Biochemist: The target is a bacterial polymerase nucleotidyl transferase domain-containing protein.

Target sequence: MHIYAFGSICRGDIDIGSDVDMLIIAKGQLDNINPSDYSIYSYDRIKELWEQGNPFAWHLHLESKLVFSQDSSNFLSELGCPSAYSDGESDCVKFYEIFKSACFSINESALSREFDLSTVFLAMRNFASCYSLAYLQRPDFSRRSSINLGALSVPIDREVFDVLESARILCTRGVGSSLTEPQVFAAIESLSQIEYWMQSLIRRVDKV

Starting nanobody: EVQLVESGGGLVQAGGSLRLSCVASGITISGRWLAWYRQPPGNERDWVATIFRSATSYADSVKGRFTVSRDNAKNTLYLQMNSLEPEDTATYYCWDFDDDIWGQGTLVTVSS

Structural biologist: All the structures and binding effects here are computed rather than measured, so they may be mistaken.

Biochemist: Numbering straight along each chain, the first trial is A55→R in the nanobody's CDR2. The alanine rests against the target's I156. What happens?

Structural biologist: The variant is predicted to bind worse. Arginine keeps the I156 contact and forms a salt bridge with the target's D157, but an exposed charge pair may not repay the cost of pinning down a long, flexible side chain. The starting sequence remains the working design.

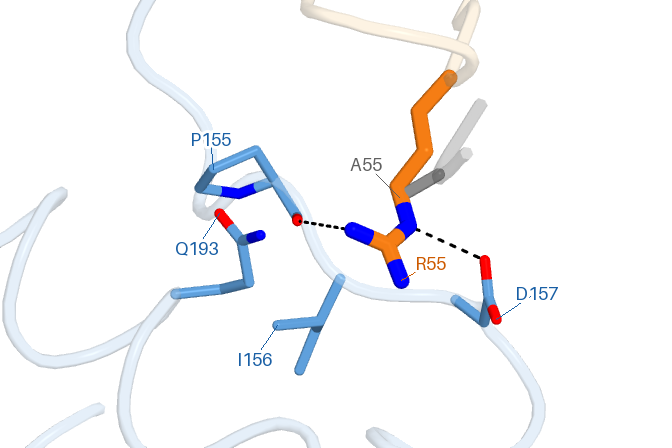
A55→R near the target's P155, I156, D157 and Q193, with the old side chain gray, the new one orange and target residues blue. The close-ups each come from a single predicted structure, whose polar contacts are dashed; only those that persist from model to model count as bonds in the text.

Biochemist: Next come W33→L in CDR1 and F52→Y in CDR2. W33 hydrogen-bonds to the backbone of the target's A151 and lies against L152, P155, Y196 and W197. F52 meets the target's P155, Q193 and Y196.

Structural biologist: Computed binding goes down sharply, and the nanobody has no reliable placement. Shrinking one side chain and adding a hydroxyl to its neighbor could disturb their shared nonpolar patch, though I can't separate the effects.

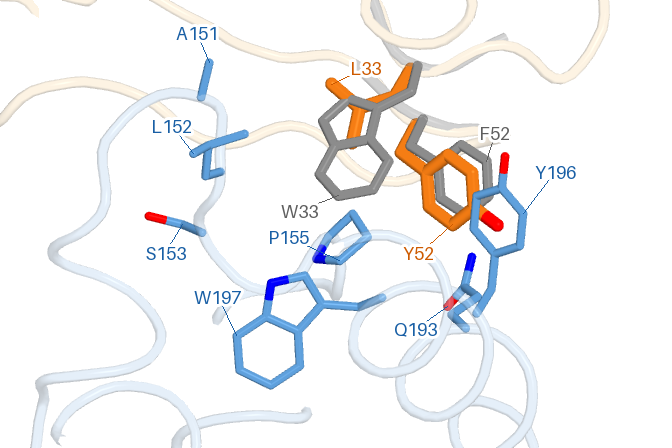
W33→L and F52→Y overlaid on the earlier pose, with target residues A151, L152, P155, Y196 and W197.

Biochemist: What about A55→D, replacing the alanine that touches the target's I156?

Structural biologist: That is predicted to be very harmful, leaving no dependable model of the complex. Aspartate would put a negative charge beside nonpolar I156 and near the target's acidic D157. Since arginine also loses, a small, uncharged residue probably suits this spot.

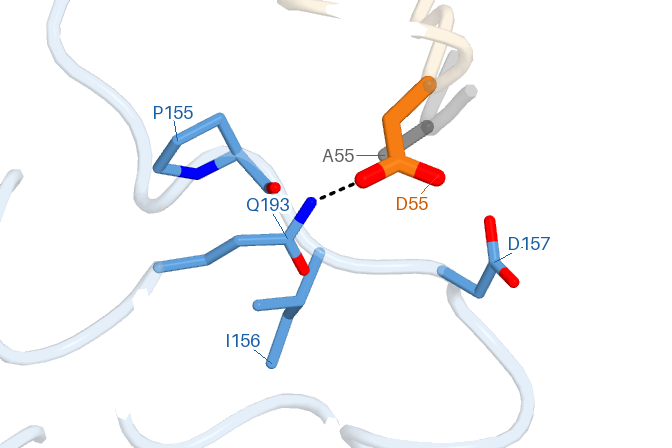
A55→D beside the target's P155, I156, D157 and Q193.

Biochemist: Now W33→L is paired with R53→Q. W33 spans the target's loop at A151 and helix at Y196, while R53, in CDR2, only grazes the target's S192 and Q193.

Structural biologist: The pair comes out far behind in the prediction, with no settled binding position. Losing the tryptophan's broad surface without compensation is a plausible cause, but removing the arginine may matter too.

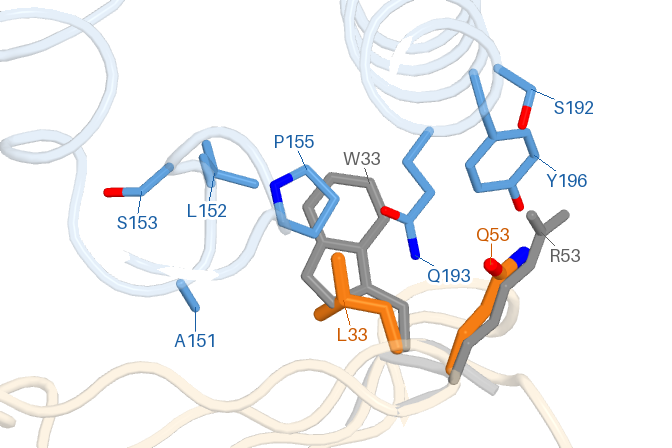
W33→L and R53→Q superimposed on the earlier pose, near the target's A151, L152, S192, Q193 and Y196.

Biochemist: In CDR3, F97 nestles against the target's L152, S200, L201 and R204. How does F97→R fare?

Structural biologist: It is predicted to bind much worse, and where it would sit is uncertain. Phenylalanine offers a greasy face to those leucines. Arginine would probably bury a positive charge there, right beside the target's positive R204.

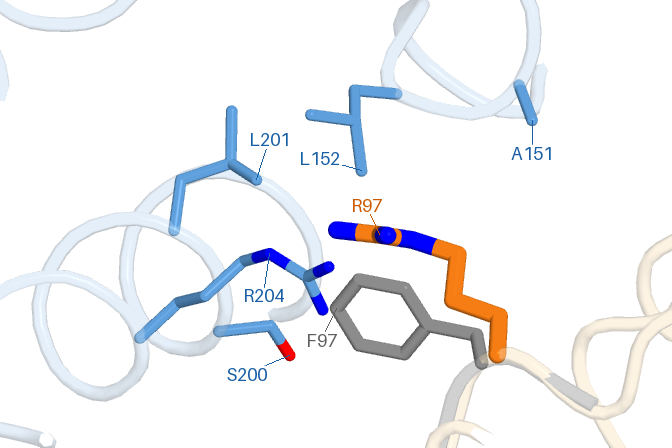
F97→R placed on the earlier pose, among the target's L152, S200, L201 and R204.

Biochemist: And F52→M with W95→V? F52 covers the target's P155, Q193 and Y196, and W95, in CDR3, touches the target's A151.

Structural biologist: Computed binding drops a long way, and no convincing arrangement emerges. Both replacements are hydrophobic, so shape may be the problem: methionine is flexible, and valine fills far less space than tryptophan. Either could be responsible.

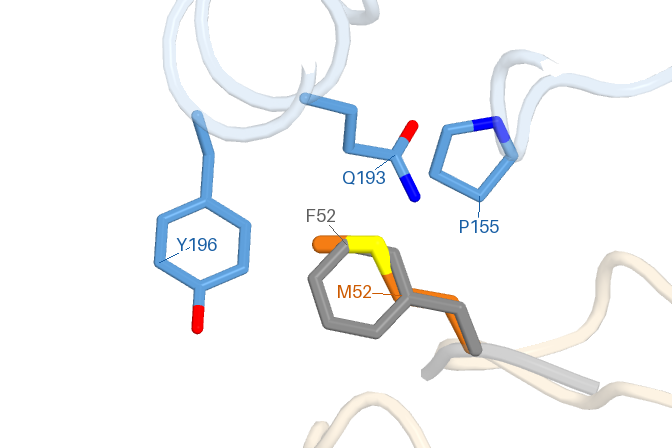
F52→M next to the target's P155, Q193 and Y196.

Biochemist: The next trial combines W33→L and W95→L. Both tryptophans contact the target's A151, and W33 also reaches L152, P155, Y196 and W197.

Structural biologist: Together they are predicted to be strongly harmful, with no trustworthy pose. Removing both large rings may leave a hollow around the target's loop that the remaining side chains can't fill.

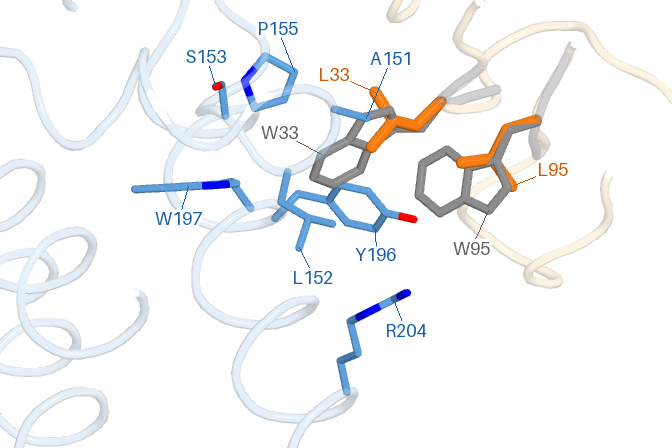
W33→L and W95→L laid over the earlier pose, with the target's A151, L152, P155, Y196 and W197.

Biochemist: T50 in CDR2 just brushes the target's G150 and A151. What does T50→Y do?

Structural biologist: It comes out well behind in the prediction, and the nanobody's position becomes unclear. A light contact needn't mean spare room. The target's loop passes close by, and a tyrosine ring probably crowds it.

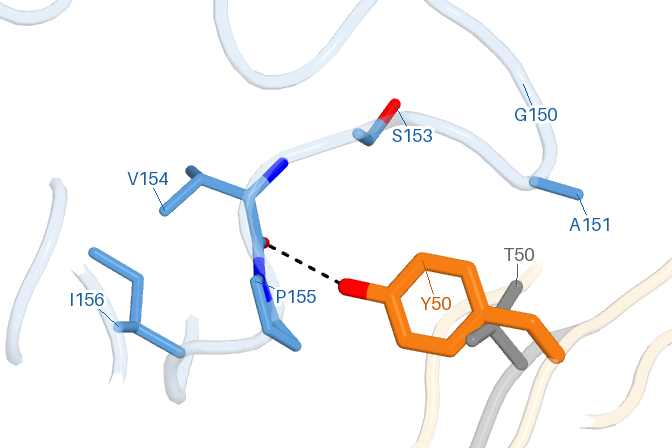
T50→Y against the target's G150, A151, S153, V154 and P155.

Biochemist: Then there's W33→V with D98→F. W33 has its hydrogen bond to the target's A151 and its nonpolar contacts from L152 to W197. D98, in CDR3, hydrogen-bonds to the target's Y196.

Structural biologist: This variant is predicted to bind far worse, again without a credible placement. Valine may be too short to cover the tryptophan's site, or phenylalanine may fit poorly at 98. The trial can't distinguish those explanations.

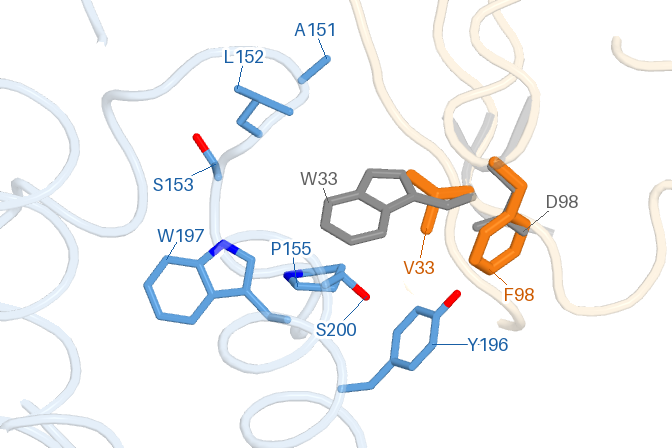
W33→V and D98→F overlaid on the earlier pose, near the target's A151, L152, Y196, W197 and S200.

Biochemist: How about T50→V and S54→G, both in CDR2? T50 lightly touches the target's G150 and A151, and S54 has no lasting contact.

Structural biologist: Computed binding goes down. V50 sits against the target's A151, while G54 makes no consistent contact. Valine is about threonine's size but lacks its hydroxyl, and glycine may loosen CDR2, so either could cost something. The working design is still the starting one.

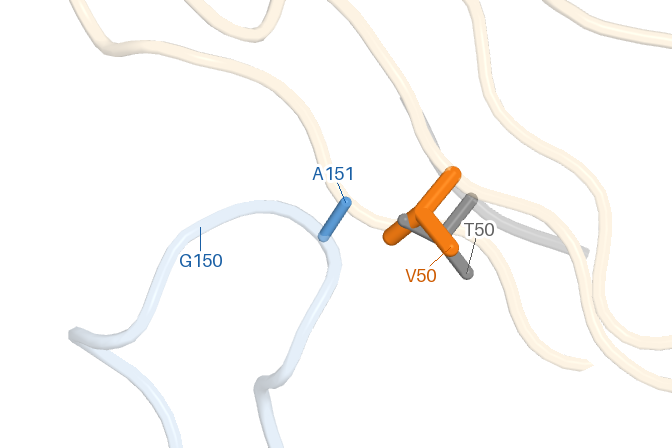
T50→V beside the target's G150 and A151.

Biochemist: Staying in CDR2, we have S54→T and S57→N. Neither serine touches the target consistently.

Structural biologist: The pair is predicted to be helpful and joins the working design. T54 skims the target's D157, and N57 skims V154, P155 and I156. Slightly larger polar residues may extend the rim of the interface, but such faint contacts don't really explain the gain or show which mutation supplies it.

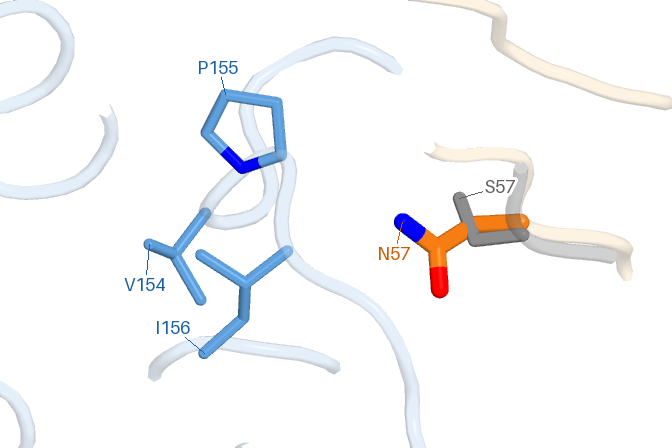
S57→N alongside the target's V154, P155 and I156.

Biochemist: On that background, what about F52→I, where the ring meets the target's P155, Q193 and Y196?

Structural biologist: It comes out ahead in the prediction and is carried forward. Isoleucine keeps P155 and Y196, and its neighbors shift. The nanobody's W33 trades the target's Y196 for S200 and L201, and R53 gains a hydrogen bond to the target's Q193. Meanwhile A55 leaves the target's I156, and D98 loses its bond to Y196. A compact, branched side chain apparently lets the nanobody settle differently against the helix.

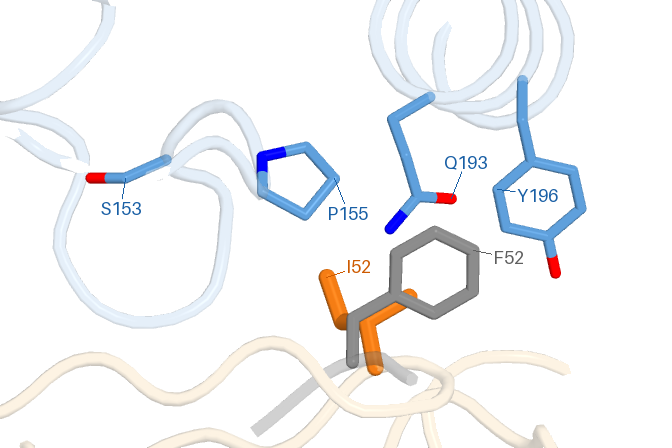
F52→I with the target's S153, P155, Q193 and Y196.

Biochemist: Next is W33→L with D98→L. W33 now touches the target's L152, W197, S200 and L201 and still hydrogen-bonds to A151. D98 has no stable partner.

Structural biologist: Computed binding goes up, so both mutations enter the working design. L98 lies against the target's R203, R204 and K207, probably using the nonpolar stems of those charged side chains. L33 keeps L152 and S200. The nanobody's T50 takes over hydrogen bonding to the A151 backbone, and I52 reaches the target's W197, although R53's bond to Q193 is lost.

Every earlier variant with L33 loses, but those lack I52 and L98, which may make up for the missing tryptophan. Nothing shows that L33 helps by itself.

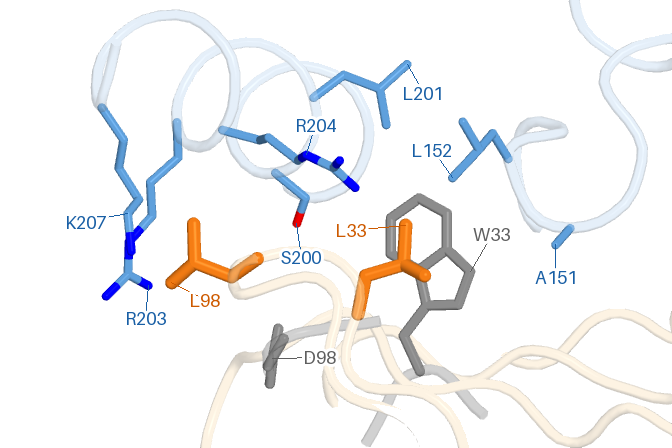
W33→L and D98→L with the target's A151, L152, S200, R203, R204 and K207.

Biochemist: What happens with R53→P and L98→D? R53 now leans on the target's Y196, and L98 on R203, R204 and K207.

Structural biologist: That combination is predicted to bind much worse. D98 forms a salt bridge with R203, and the nanobody's G31 backbone hydrogen-bonds to the same arginine. P53 loses steady contact, with T54 meeting Y196 instead. The new polar bonds may not replace leucine's packing, but proline could also distort CDR2, so I can't blame the aspartate alone.

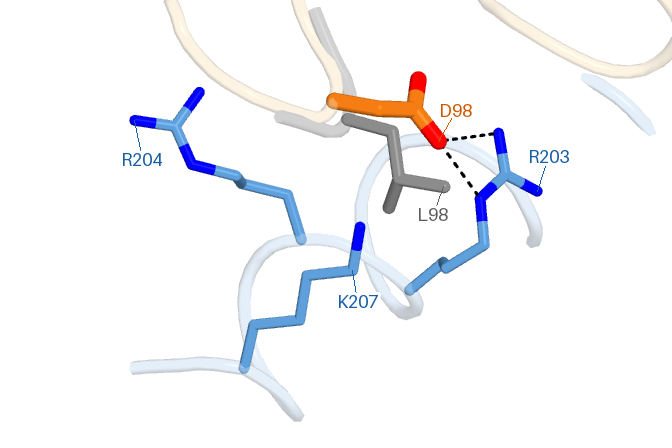
L98→D facing the target's R203, R204 and K207.

Biochemist: And L98→A on its own, replacing the leucine that lies across the target's R203, R204 and K207?

Structural biologist: It falls behind in the prediction. Alanine only just reaches R204 and K207, and the nanobody's R32 now lies near the target's K207 instead of R203, still an unfavorable pairing of charges. This single mutation suggests that leucine's nonpolar bulk contributes. L98 stays.

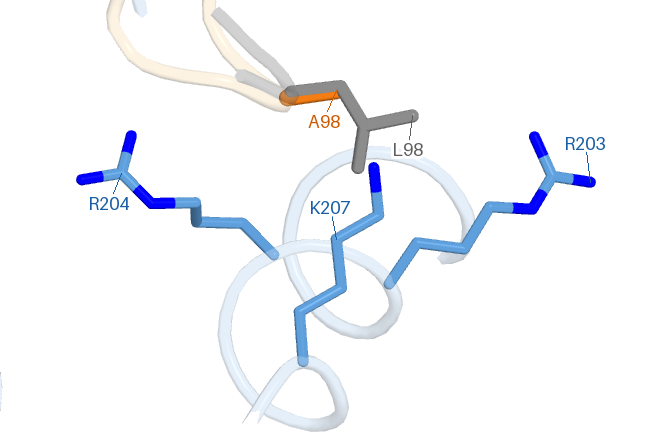
L98→A near the target's R203, R204 and K207.

Biochemist: What about T50→L? The threonine now rests on the target's A151 and hydrogen-bonds to its backbone.

Structural biologist: It is predicted to be very harmful, with no reliable pose. Leucine adds bulk and has no hydroxyl. Tyrosine also loses badly here, and the valine variant less so, which suggests a tight site suited to a small hydrogen-bonding side chain.

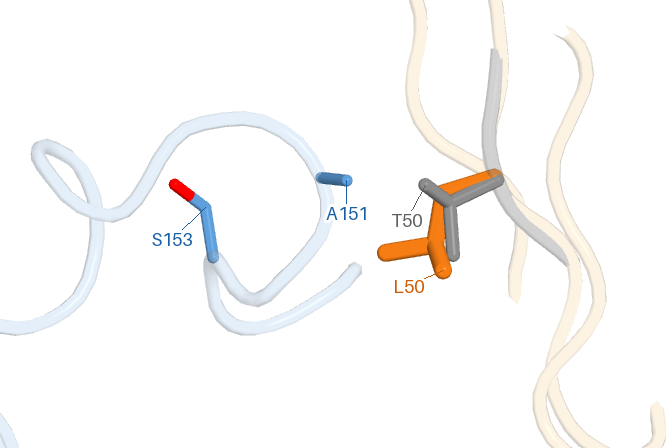
T50→L superimposed on the earlier pose, beside the target's A151 and S153.

Biochemist: Which design is best overall?

Structural biologist: The one carrying W33→L, F52→I, S54→T, S57→N and D98→L. It is predicted to bind far better than the start, with a confidently modelled interface.

Final nanobody: EVQLVESGGGLVQAGGSLRLSCVASGITISGRLLAWYRQPPGNERDWVATIIRTATNYADSVKGRFTVSRDNAKNTLYLQMNSLEPEDTATYYCWDFLDDIWGQGTLVTVSS

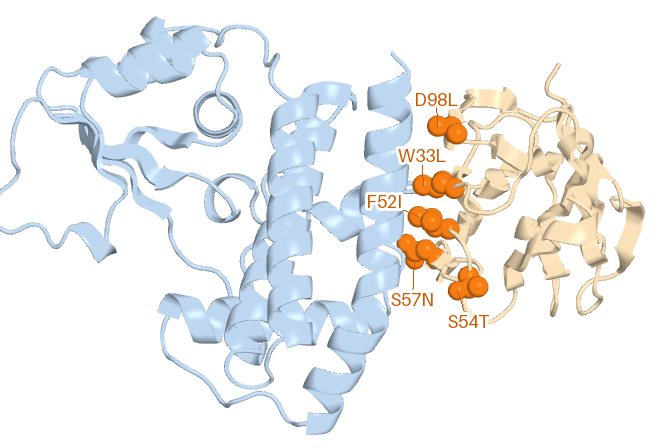
The whole final complex, with the target pale blue, the nanobody pale orange and side chains that differ from the start as orange spheres.

Biochemist: So what does this target want from a binder?

Structural biologist: The predictions favor a close, largely nonpolar fit to its loop from G150 to P155 and its helix from Q193 to K207. At the loop, the nanobody's framework residues Y37 and W47 cover the target's A151, W95 meets L152, and small, polar T50 bonds to the backbone. Hydrophobic L33, I52 and F97 bridge loop and helix, with isoleucine preferred over phenylalanine at 52.

On the target's basic stretch, the models favor leucine at binder position 98 against the side-chain stems, while the nanobody's D99 and D100 form salt bridges with K207 and R204. At the rim, they favor small A55 and the polar pair T54 and N57.

They argue against bulk at binder position 50, charge at 55, arginine at 97 and trimming 98 to alanine. Replacing W95 loses in both combinations tried, and shrinking W33 comes out ahead only alongside I52 and L98. A new salt bridge alone is no reason to expect tighter binding.